# Fitting a minibinder to a dioxygenase surface

A phenylalanine sits on a strand at the heart of this site, offering its flat, nonpolar ring to a binder. It belongs to our target, an intradiol ring-cleavage dioxygenase domain-containing protein from Hyphomicrobiales.

The target sequence, which may cover just one domain: MKQHLFLEAPRGERITVAGYVLDTRCRPVPRSLVEIWQADENGEYDRQGFRLRGHQFADEQGRWWFNTVVPALYPGRTRHFHFRVQRPGGDVLTTQLFFPGEPGNARDRIFDETLLMAVGPADDGQFARFDFVV

The starting minibinder, 73 residues long: RIYEEFIEYLAKNMTLEEMKEFLEFWEAWKKGDLEFTVSKETQRKINRALSYMGGDIDFDEFFAELKEYLKKQ

In silico complex, binder last:
């Protein structure tokens, strides 16, 4: 039985990750498919179940969001989320999003500063923003 | 029958009409049809079901299985 709700992980610092899916002319792309997955608060991925992994079709304005926890460091990597994004009828974009201010960003071969989220405080944890261009 | 549990979840949480709408949504989605819409309630149910499923979903295979299920209804 698979149960995957990002609000189910109370251990770790809470974060909402949100944004738009836009085309190359900065227009919203409604109903784009967004998938996220991540390490938990201990730096471990749930390879047996589906904790901290989910899908969402963005809304009519191309907006998407996930309520989750700040991923802990995975060995050899800076702090990150994994994402796949696909517009209707389009190809899959597979990428990662990164946190500002992480010491490991400078040492992580996969790090890309254009993939930094804007992160700040929110009422119940943190809020991270990034807009995908597809 | 890879997605049997997911289809059972849908059958418990959506009407038959909503499941047919979801299939129509996917067919339009694959073609890039940004004008096609489903009701807000169906959209909400779809996103909730995707959170339930988790994992790496092969949507073409899933919808092929959903279509076969719906033929039997």
């Amino acid at each position: 039985m698979k149960q995957h709700l990002f609000l189910e992980a109370p251990r770790g610092e809470r974060i909402t990750v949100a944004g738009y899916v836009l085309d190359t002319r900065c227009r919203p792309v409604p109903r784009s498919l967004v998938e996220i997955w991540q390490a938990d608060e201990n730096g471990e991925y749930d390879r047996q179940g589906f904790r901290l992994r989910g899908h969402q079709f963005a809304d009519e304005q191309g907006r998407w969001w996930f309520n989750t926890v700040v991923p802990a460091l995975y060995p050899g990597r800076t702090r990150h989320f994994h994402f796949r994004v696909q517009r209707p009828g389009g190809d899959v974009l597979t990428t990662q999003l990164f946190f500002p201010g992480e010491p490991g960003n400078a040492r992580d071969r996969i790090f890309d500063e254009t993939l930094l989220m804007a992160v700040g405080p929110a009422d119940d944890g943190q809020f991270a923003r990034f807009d995908f261009v597809v | 029958r890879i997605y049997e549990e997911f289809i059972e979840y849908l059958a418990k949480n959506m009407t038959l009409e909503e499941m047919k709408e979801f299939l129509e949504f996917w067919e339009a989605w694959k073609k890039g049809d940004l004008e096609f819409t489903v009701s807000k309630e169906t959209q909400r149910k779809i996103n909730r079901a995707l959170s339930y499923m988790g994992g790496d979903i092969d949507f073409d295979e899933f919808f092929a299985e959903l279509k076969e299920y719906l033929k039997k209804q």

All structures and binding effects here are model predictions, so experiments could show something different.

At the start, the binder's second helix lies against target Phe57, Arg31, Leu33 and the stretch from Gln86 to Gly89. Its third helix covers target His55 to Phe57, and the following loop reaches target Arg53. Each candidate makes edits to the parent, the best binder so far.

## The second and third helices

If we make Tyr52Trp, do we lose predicted affinity?

Result: No, we gain it, and this candidate becomes the parent. On the third helix, tyrosine grazes target Met1, Gln3 and His4, while tryptophan grazes target Leu7. Binder Arg44 gains contact with target Met1, and binder Ser51 hydrogen-bonds to the backbone of target His4. The larger ring may help indirectly, by settling its neighbours.

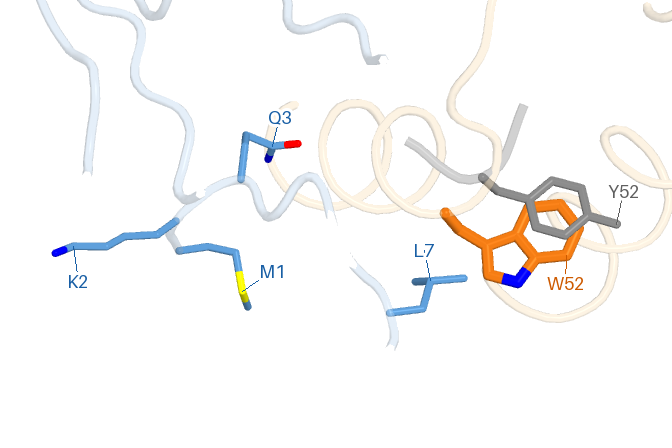
Tyr52Trp, with the old side chain gray, the new one orange, and target Met1, Lys2, Gln3 and Leu7 blue. Throughout, dashed lines are the polar contacts of just the one model drawn; only those that persist from model to model count as bonds in the text.

How does Trp29Val/Arg48Glu affect recognition of the target?

Result: Predicted recognition suffers greatly. On the second helix, valine keeps contact with target Phe57, Pro88 and Gly89 but loses Leu33, Gln86, Arg87 and the hydrogen bond to Arg31's backbone. Binder position 48 loses a faint contact with target Met1. Valine probably leaves space unfilled, though either edit could contribute.

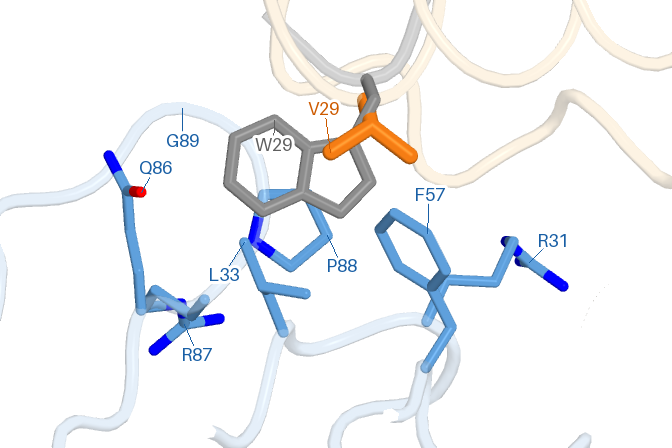
Trp29Val among target Arg31, Leu33, Phe57 and Gln86 to Gly89.

Does Gln43Asn/Arg44Gln reduce binding?

Result: Yes, predicted binding drops sharply. Both third-helix side chains shorten. Binder position 43 loses light contacts with target Arg31, Phe57 and Ala58, and position 44 now only brushes target Met1. Lost reach or lost charge may be responsible.

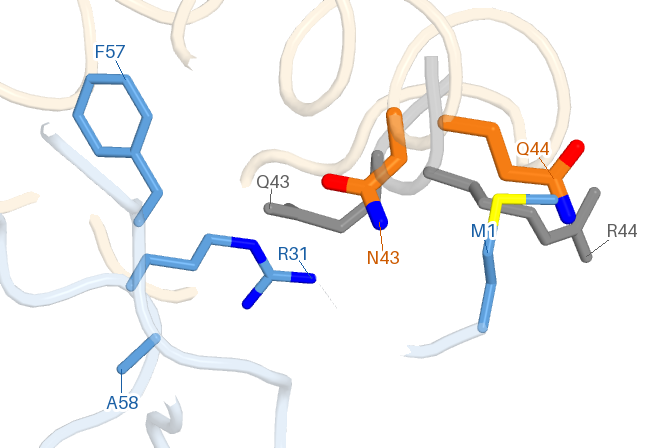
Gln43Asn/Arg44Gln beside target Met1, Arg31, Phe57 and Ala58.

If we make Leu50Phe/Ser51Thr, does modelled affinity fall?

Result: Yes, it falls. Binder Leu50 rests against target His55 and Phe57, whereas phenylalanine keeps only His55. Threonine touches target Gln3, His4 and Leu5 but lacks serine's hydrogen bond. The bulkier pair may seat the third helix less well.

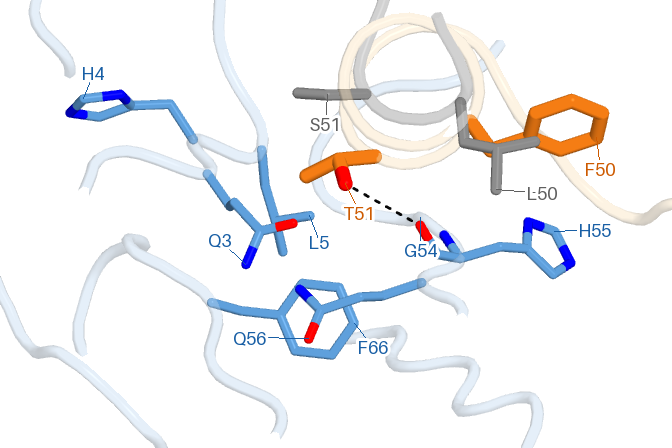
Leu50Phe/Ser51Thr near target Gln3, His4, Leu5 and His55.

What does Phe25Tyr/Trp29Leu do to recognition?

Result: Predicted recognition suffers badly. In the parent, binder Phe25 lies against target Arg31 and Phe57, beside the broad patch covered by binder Trp29. The edits add a hydroxyl and remove an aromatic side chain, but the candidate cannot be placed reliably, so its contacts are unknown.

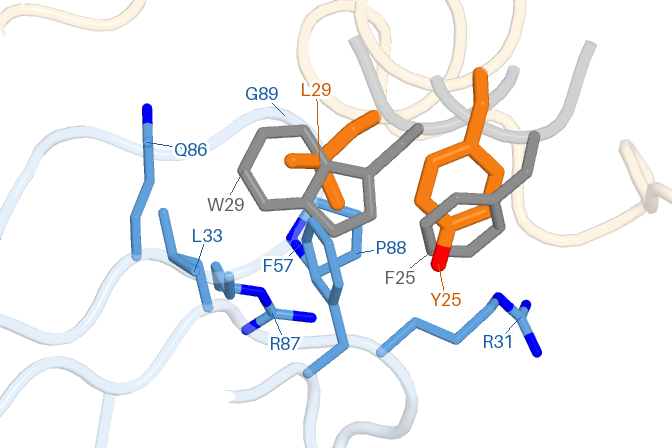
Phe25Tyr/Trp29Leu with target Arg31, Leu33, Phe57 and Pro88.

Does Lys30His/Gly32Lys weaken binding?

Result: Yes, computed binding is much weaker. Binder position 30 still skims target Gly89, and the new lysine in the following loop presses against that residue. Binder Leu34 loses its backbone hydrogen bond to target Arg31 and its contact with target Pro88. Glycine may allow a loop shape that lysine resists.

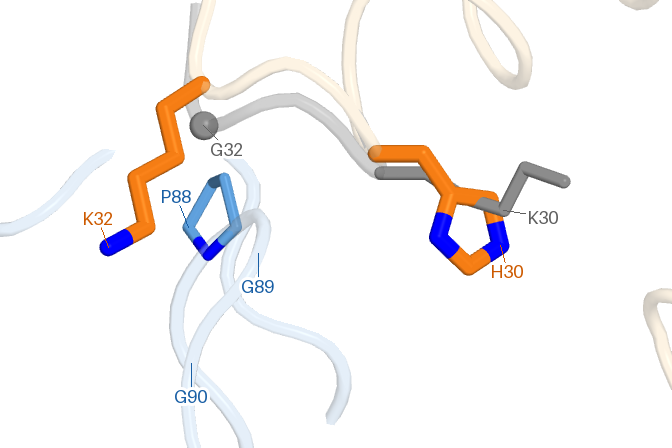
Lys30His/Gly32Lys beside target Pro88, Gly89 and Gly90.

## Around the target's central strand

If we make Leu50Asn, do we lose predicted affinity?

Result: Yes, a great deal. No dependable bound arrangement emerges. Asparagine is close to leucine in size but polar, so it probably makes a poor substitute for the hydrophobic contact with the rings of target His55 and Phe57.

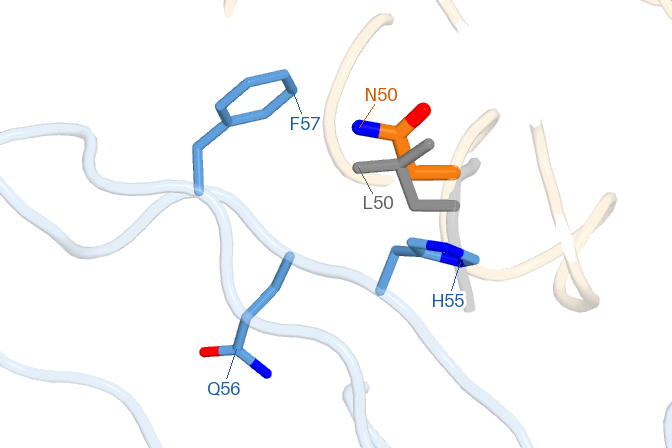
Leu50Asn with target His55, Gln56 and Phe57.

How does recognition respond to Trp26Tyr/Trp29Leu?

Result: It is predicted to suffer severely. Both second-helix tryptophans touch target Phe57 in the parent. Shrinking them plausibly removes useful nonpolar surface, but the candidate's position is too uncertain to confirm this.

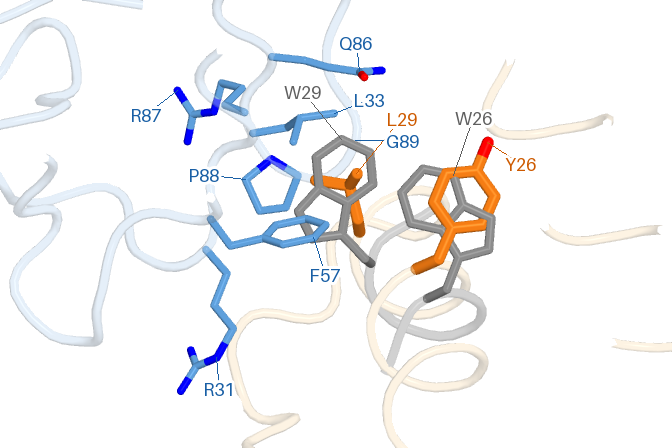
Trp26Tyr/Trp29Leu with target Leu33, Phe57 and Gln86 to Gly89.

Does Leu50Val reduce binding?

Result: Yes, it reduces predicted binding. Valine keeps target His55 but misses Phe57, and binder Arg44 and Ser51 lose their contacts with target Met1 and His4. Being hydrophobic seems insufficient here, and leucine's shape probably matters too.

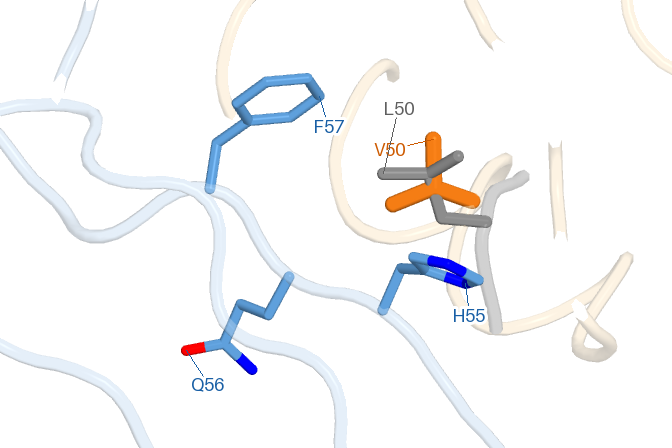
Leu50Val beside target His55, Gln56 and Phe57.

If we make Phe22Tyr/Arg48Leu, does expected affinity drop?

Result: Yes, steeply. In the parent, binder Phe22 only brushes target Phe57, and binder Arg48 only brushes target Met1. The candidate has no trustworthy placement, and these faint contacts do not explain the loss.

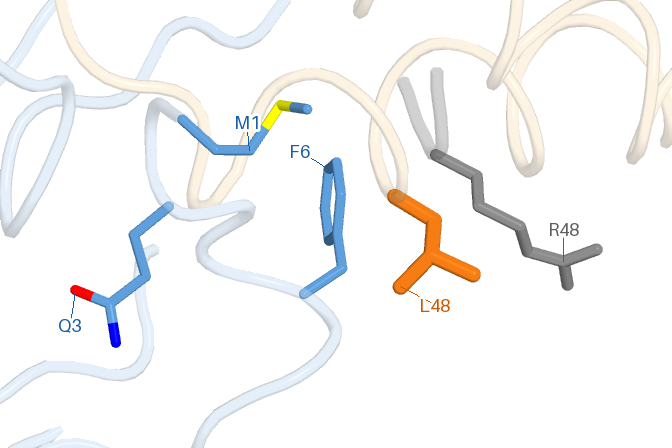
Arg48Leu with target Met1, Gln3 and Phe6.

What is the effect of Asn47Leu on recognition?

Result: Modelled recognition suffers greatly. From the third helix, asparagine hydrogen-bonds to the backbone of target Phe57. Leucine's side chain cannot, and instead touches target Met1, Gln3 and Gln56. Nonpolar contact apparently does not replace a well-placed bond to this strand.

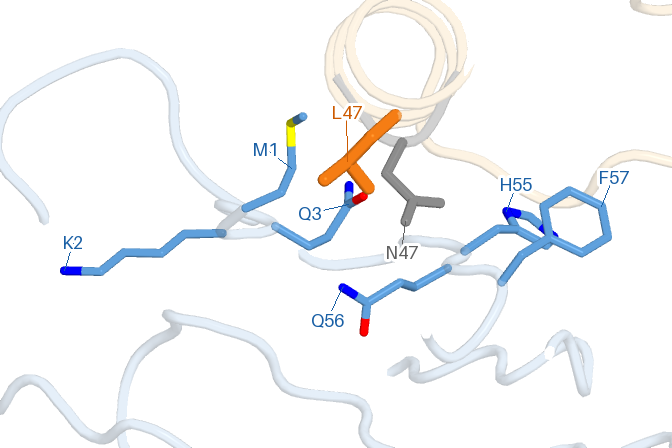
Asn47Leu among target Met1, Gln3, Gln56 and Phe57.

Does Asp56Tyr/Phe59Val reduce binding?

Result: Yes, predicted binding is far weaker. In the parent, the binder's loop residue Asp56 forms a salt bridge with target Arg53, and its fourth-helix Phe59 covers target Leu33 and His55. Losing either the charge or the ring could hurt, but the new contacts cannot be assigned.

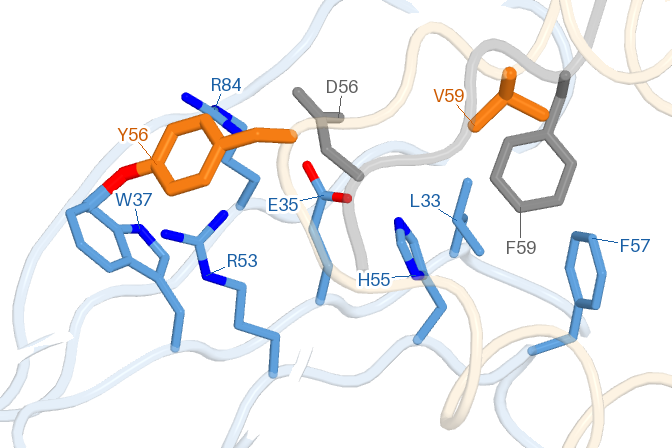
Asp56Tyr/Phe59Val with target Leu33, Glu35, Arg53 and His55.

If we make Leu34Asn/Leu50Ala, do we lose computed affinity?

Result: Yes, it falls. Binder position 34 keeps target Pro88 but loses its backbone bond to target Arg31. Alanine still touches target His55 and Phe57, and new backbone bonds form to His55, while binder Asn47 and Ser51 lose their earlier hydrogen bonds. The small side chain may let the helix shift.

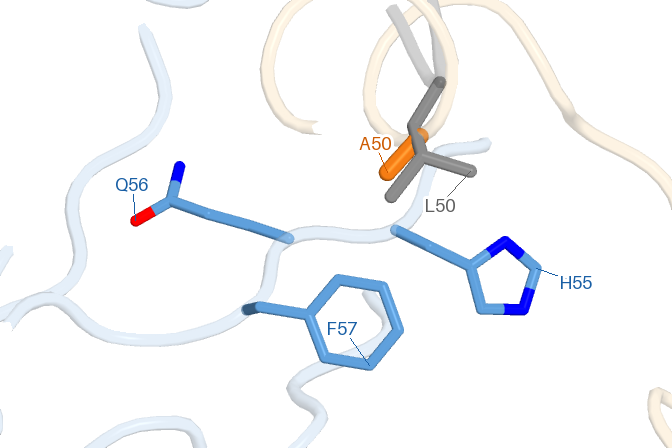
Leu50Ala beside target His55, Gln56 and Phe57.

## The second helix and the binder's loops

How does Phe25Leu/Trp29Phe affect recognition?

Result: Predicted recognition improves, and both edits pass into the parent. Leucine preserves the contacts with target Arg31 and Phe57. Phenylalanine gives up tryptophan's hydrogen bond to target Arg31 but covers the same patch and adds target Ser32. Elsewhere, binder Trp26 leaves target Phe57 and binder Ser51 loses its hydrogen bond. The smaller nonpolar pair may fit better, though neither edit can be credited alone.

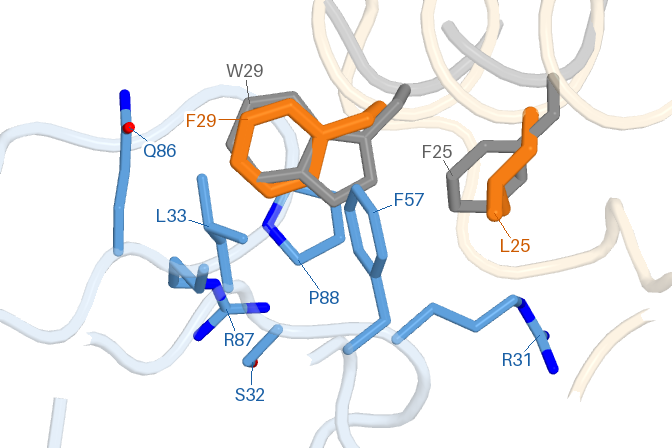
Phe25Leu/Trp29Phe among target Arg31, Ser32, Leu33, Phe57 and Pro88.

Does Gly32Lys/Trp52Tyr weaken binding?

Result: Yes, modelled binding weakens greatly. The parent's Gly32 lies lightly against target Pro88 and Gly89, and its Trp52 against target Leu7. The candidate's placement is unresolved. It removes the loop glycine and undoes an earlier gain, so both edits are suspects.

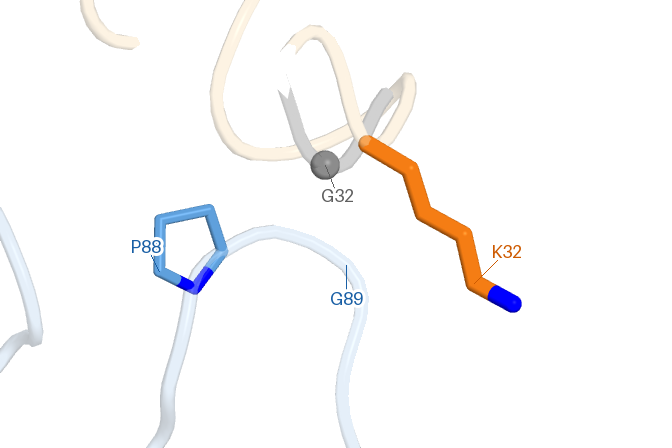
Gly32Lys with target Pro88 and Gly89.

If we make Arg44Asp/Ile57His, do we lose predicted affinity?

Result: Yes, by a wide margin. Binder position 44 has no stable contact before or after its charge reverses. In the binder's loop, isoleucine touches target His55, whereas histidine meets target Phe50. Binder Asp56 gains a salt bridge with target Arg84, but the lost hydrophobic contact or the reversed charge may outweigh it.

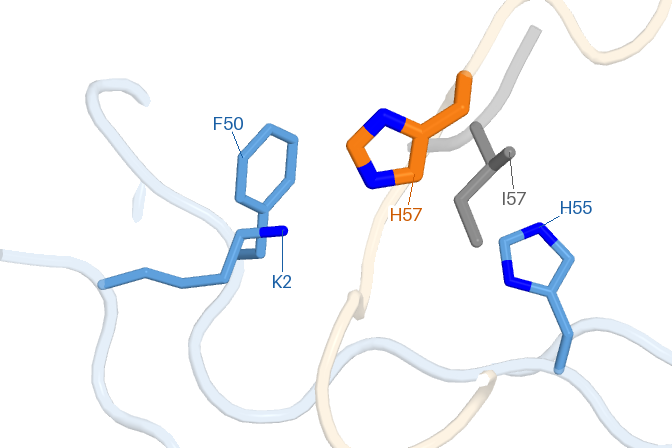
Ile57His near target Lys2, Phe50 and His55.

What does Phe29Tyr/Lys31Ser do to recognition?

Result: Computed recognition suffers heavily. No reliable complex emerges. Binder Lys31 has no lasting target contact in the parent, so suspicion falls on tyrosine's hydroxyl, which may fit poorly near target Leu33 and Pro88. The paired edits leave that unproven.

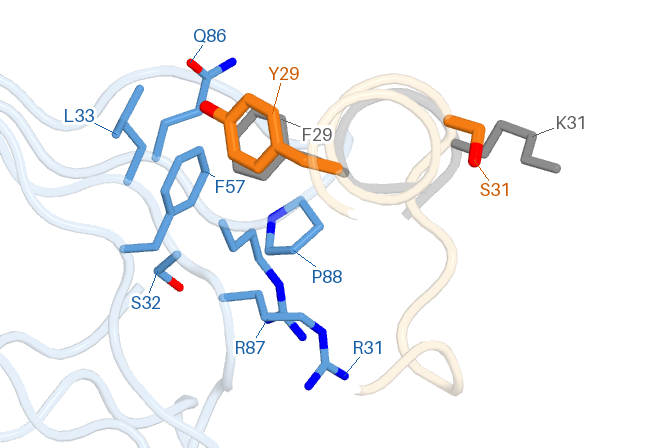
Phe29Tyr/Lys31Ser with target Ser32, Leu33, Phe57 and Pro88.

Does Val38Ile/Asp56Glu reduce binding?

Result: No, it increases predicted binding, and both loop edits are carried forward. Binder position 38 makes no consistent target contact either way. Glutamate stays against target Arg53 and lacks aspartate's close approach to target Glu35. Binder Phe29 loses target Phe57, and binder Gly55 loses its bond to target His55. Eased charge repulsion could explain the gain, though isoleucine may help within the binder.

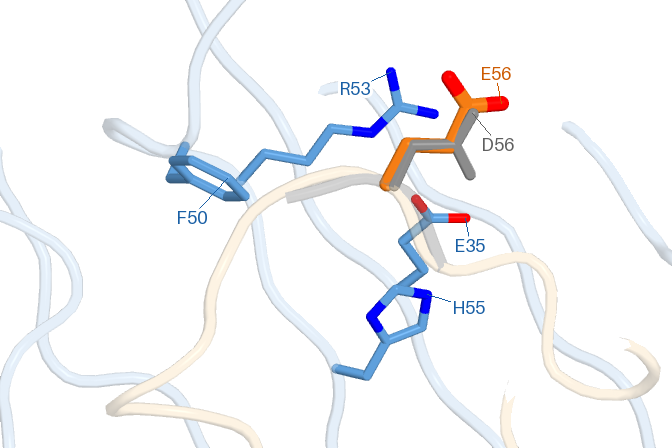
Asp56Glu among target Glu35, Phe50, Arg53 and His55.

If we make Phe22Arg, does modelled affinity fall?

Result: Yes, sharply. The candidate cannot be positioned with confidence. This second-helix phenylalanine only grazes target Phe57, too little to explain the loss, so a charge here may disturb the binder's own packing.

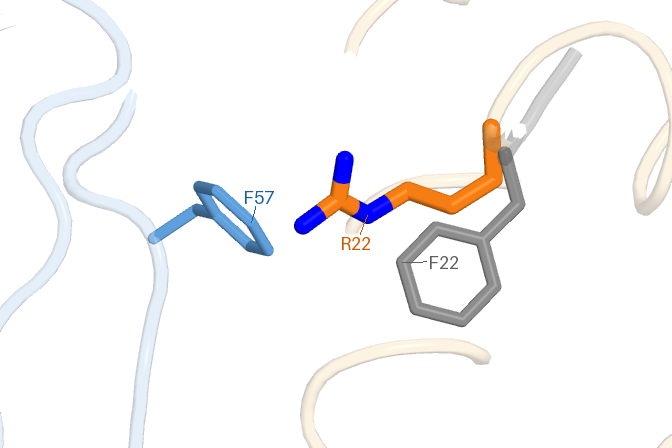
Phe22Arg, laid onto the parent's pose, with target Phe57.

## The whole interface

The best design carries Phe25Leu/Trp29Phe/Val38Ile/Tyr52Trp/Asp56Glu. It is predicted to bind far better than the start, with a confidently modelled interface.

Its sequence: RIYEEFIEYLAKNMTLEEMKEFLELWEAFKKGDLEFTISKETQRKINRALSWMGGEIDFDEFFAELKEYLKKQ

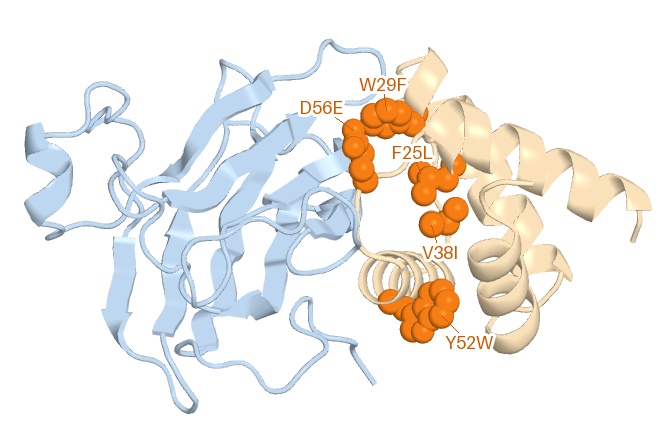
The final complex, with the target pale blue, the binder pale orange and side chains that differ from the start as orange spheres.

The predictions favor nonpolar cover for target Phe57 and His55, supplied by binder Leu25, Ile46, Leu50, Ile57 and Phe59. At binder position 50, leucine fares better than valine or asparagine, and better than the pairs containing alanine or phenylalanine. Polar side chains belong where they can bond to the target's strand backbone, as the amides of binder Gln43 and Asn47 do.

Between target Leu33 and Pro88, the predictions favor an aromatic ring without a hydroxyl at binder position 29, best as phenylalanine together with Leu25. They also favor tryptophan at binder position 52, and an acidic residue at 56 that reaches target Arg53 while staying clear of target Glu35.

They argue against a polar side chain at binder position 50, leucine at 47 and arginine at 22. Less certainly, because the evidence comes from paired edits, they also argue against an aliphatic residue at binder position 29 and lysine in place of binder Gly32.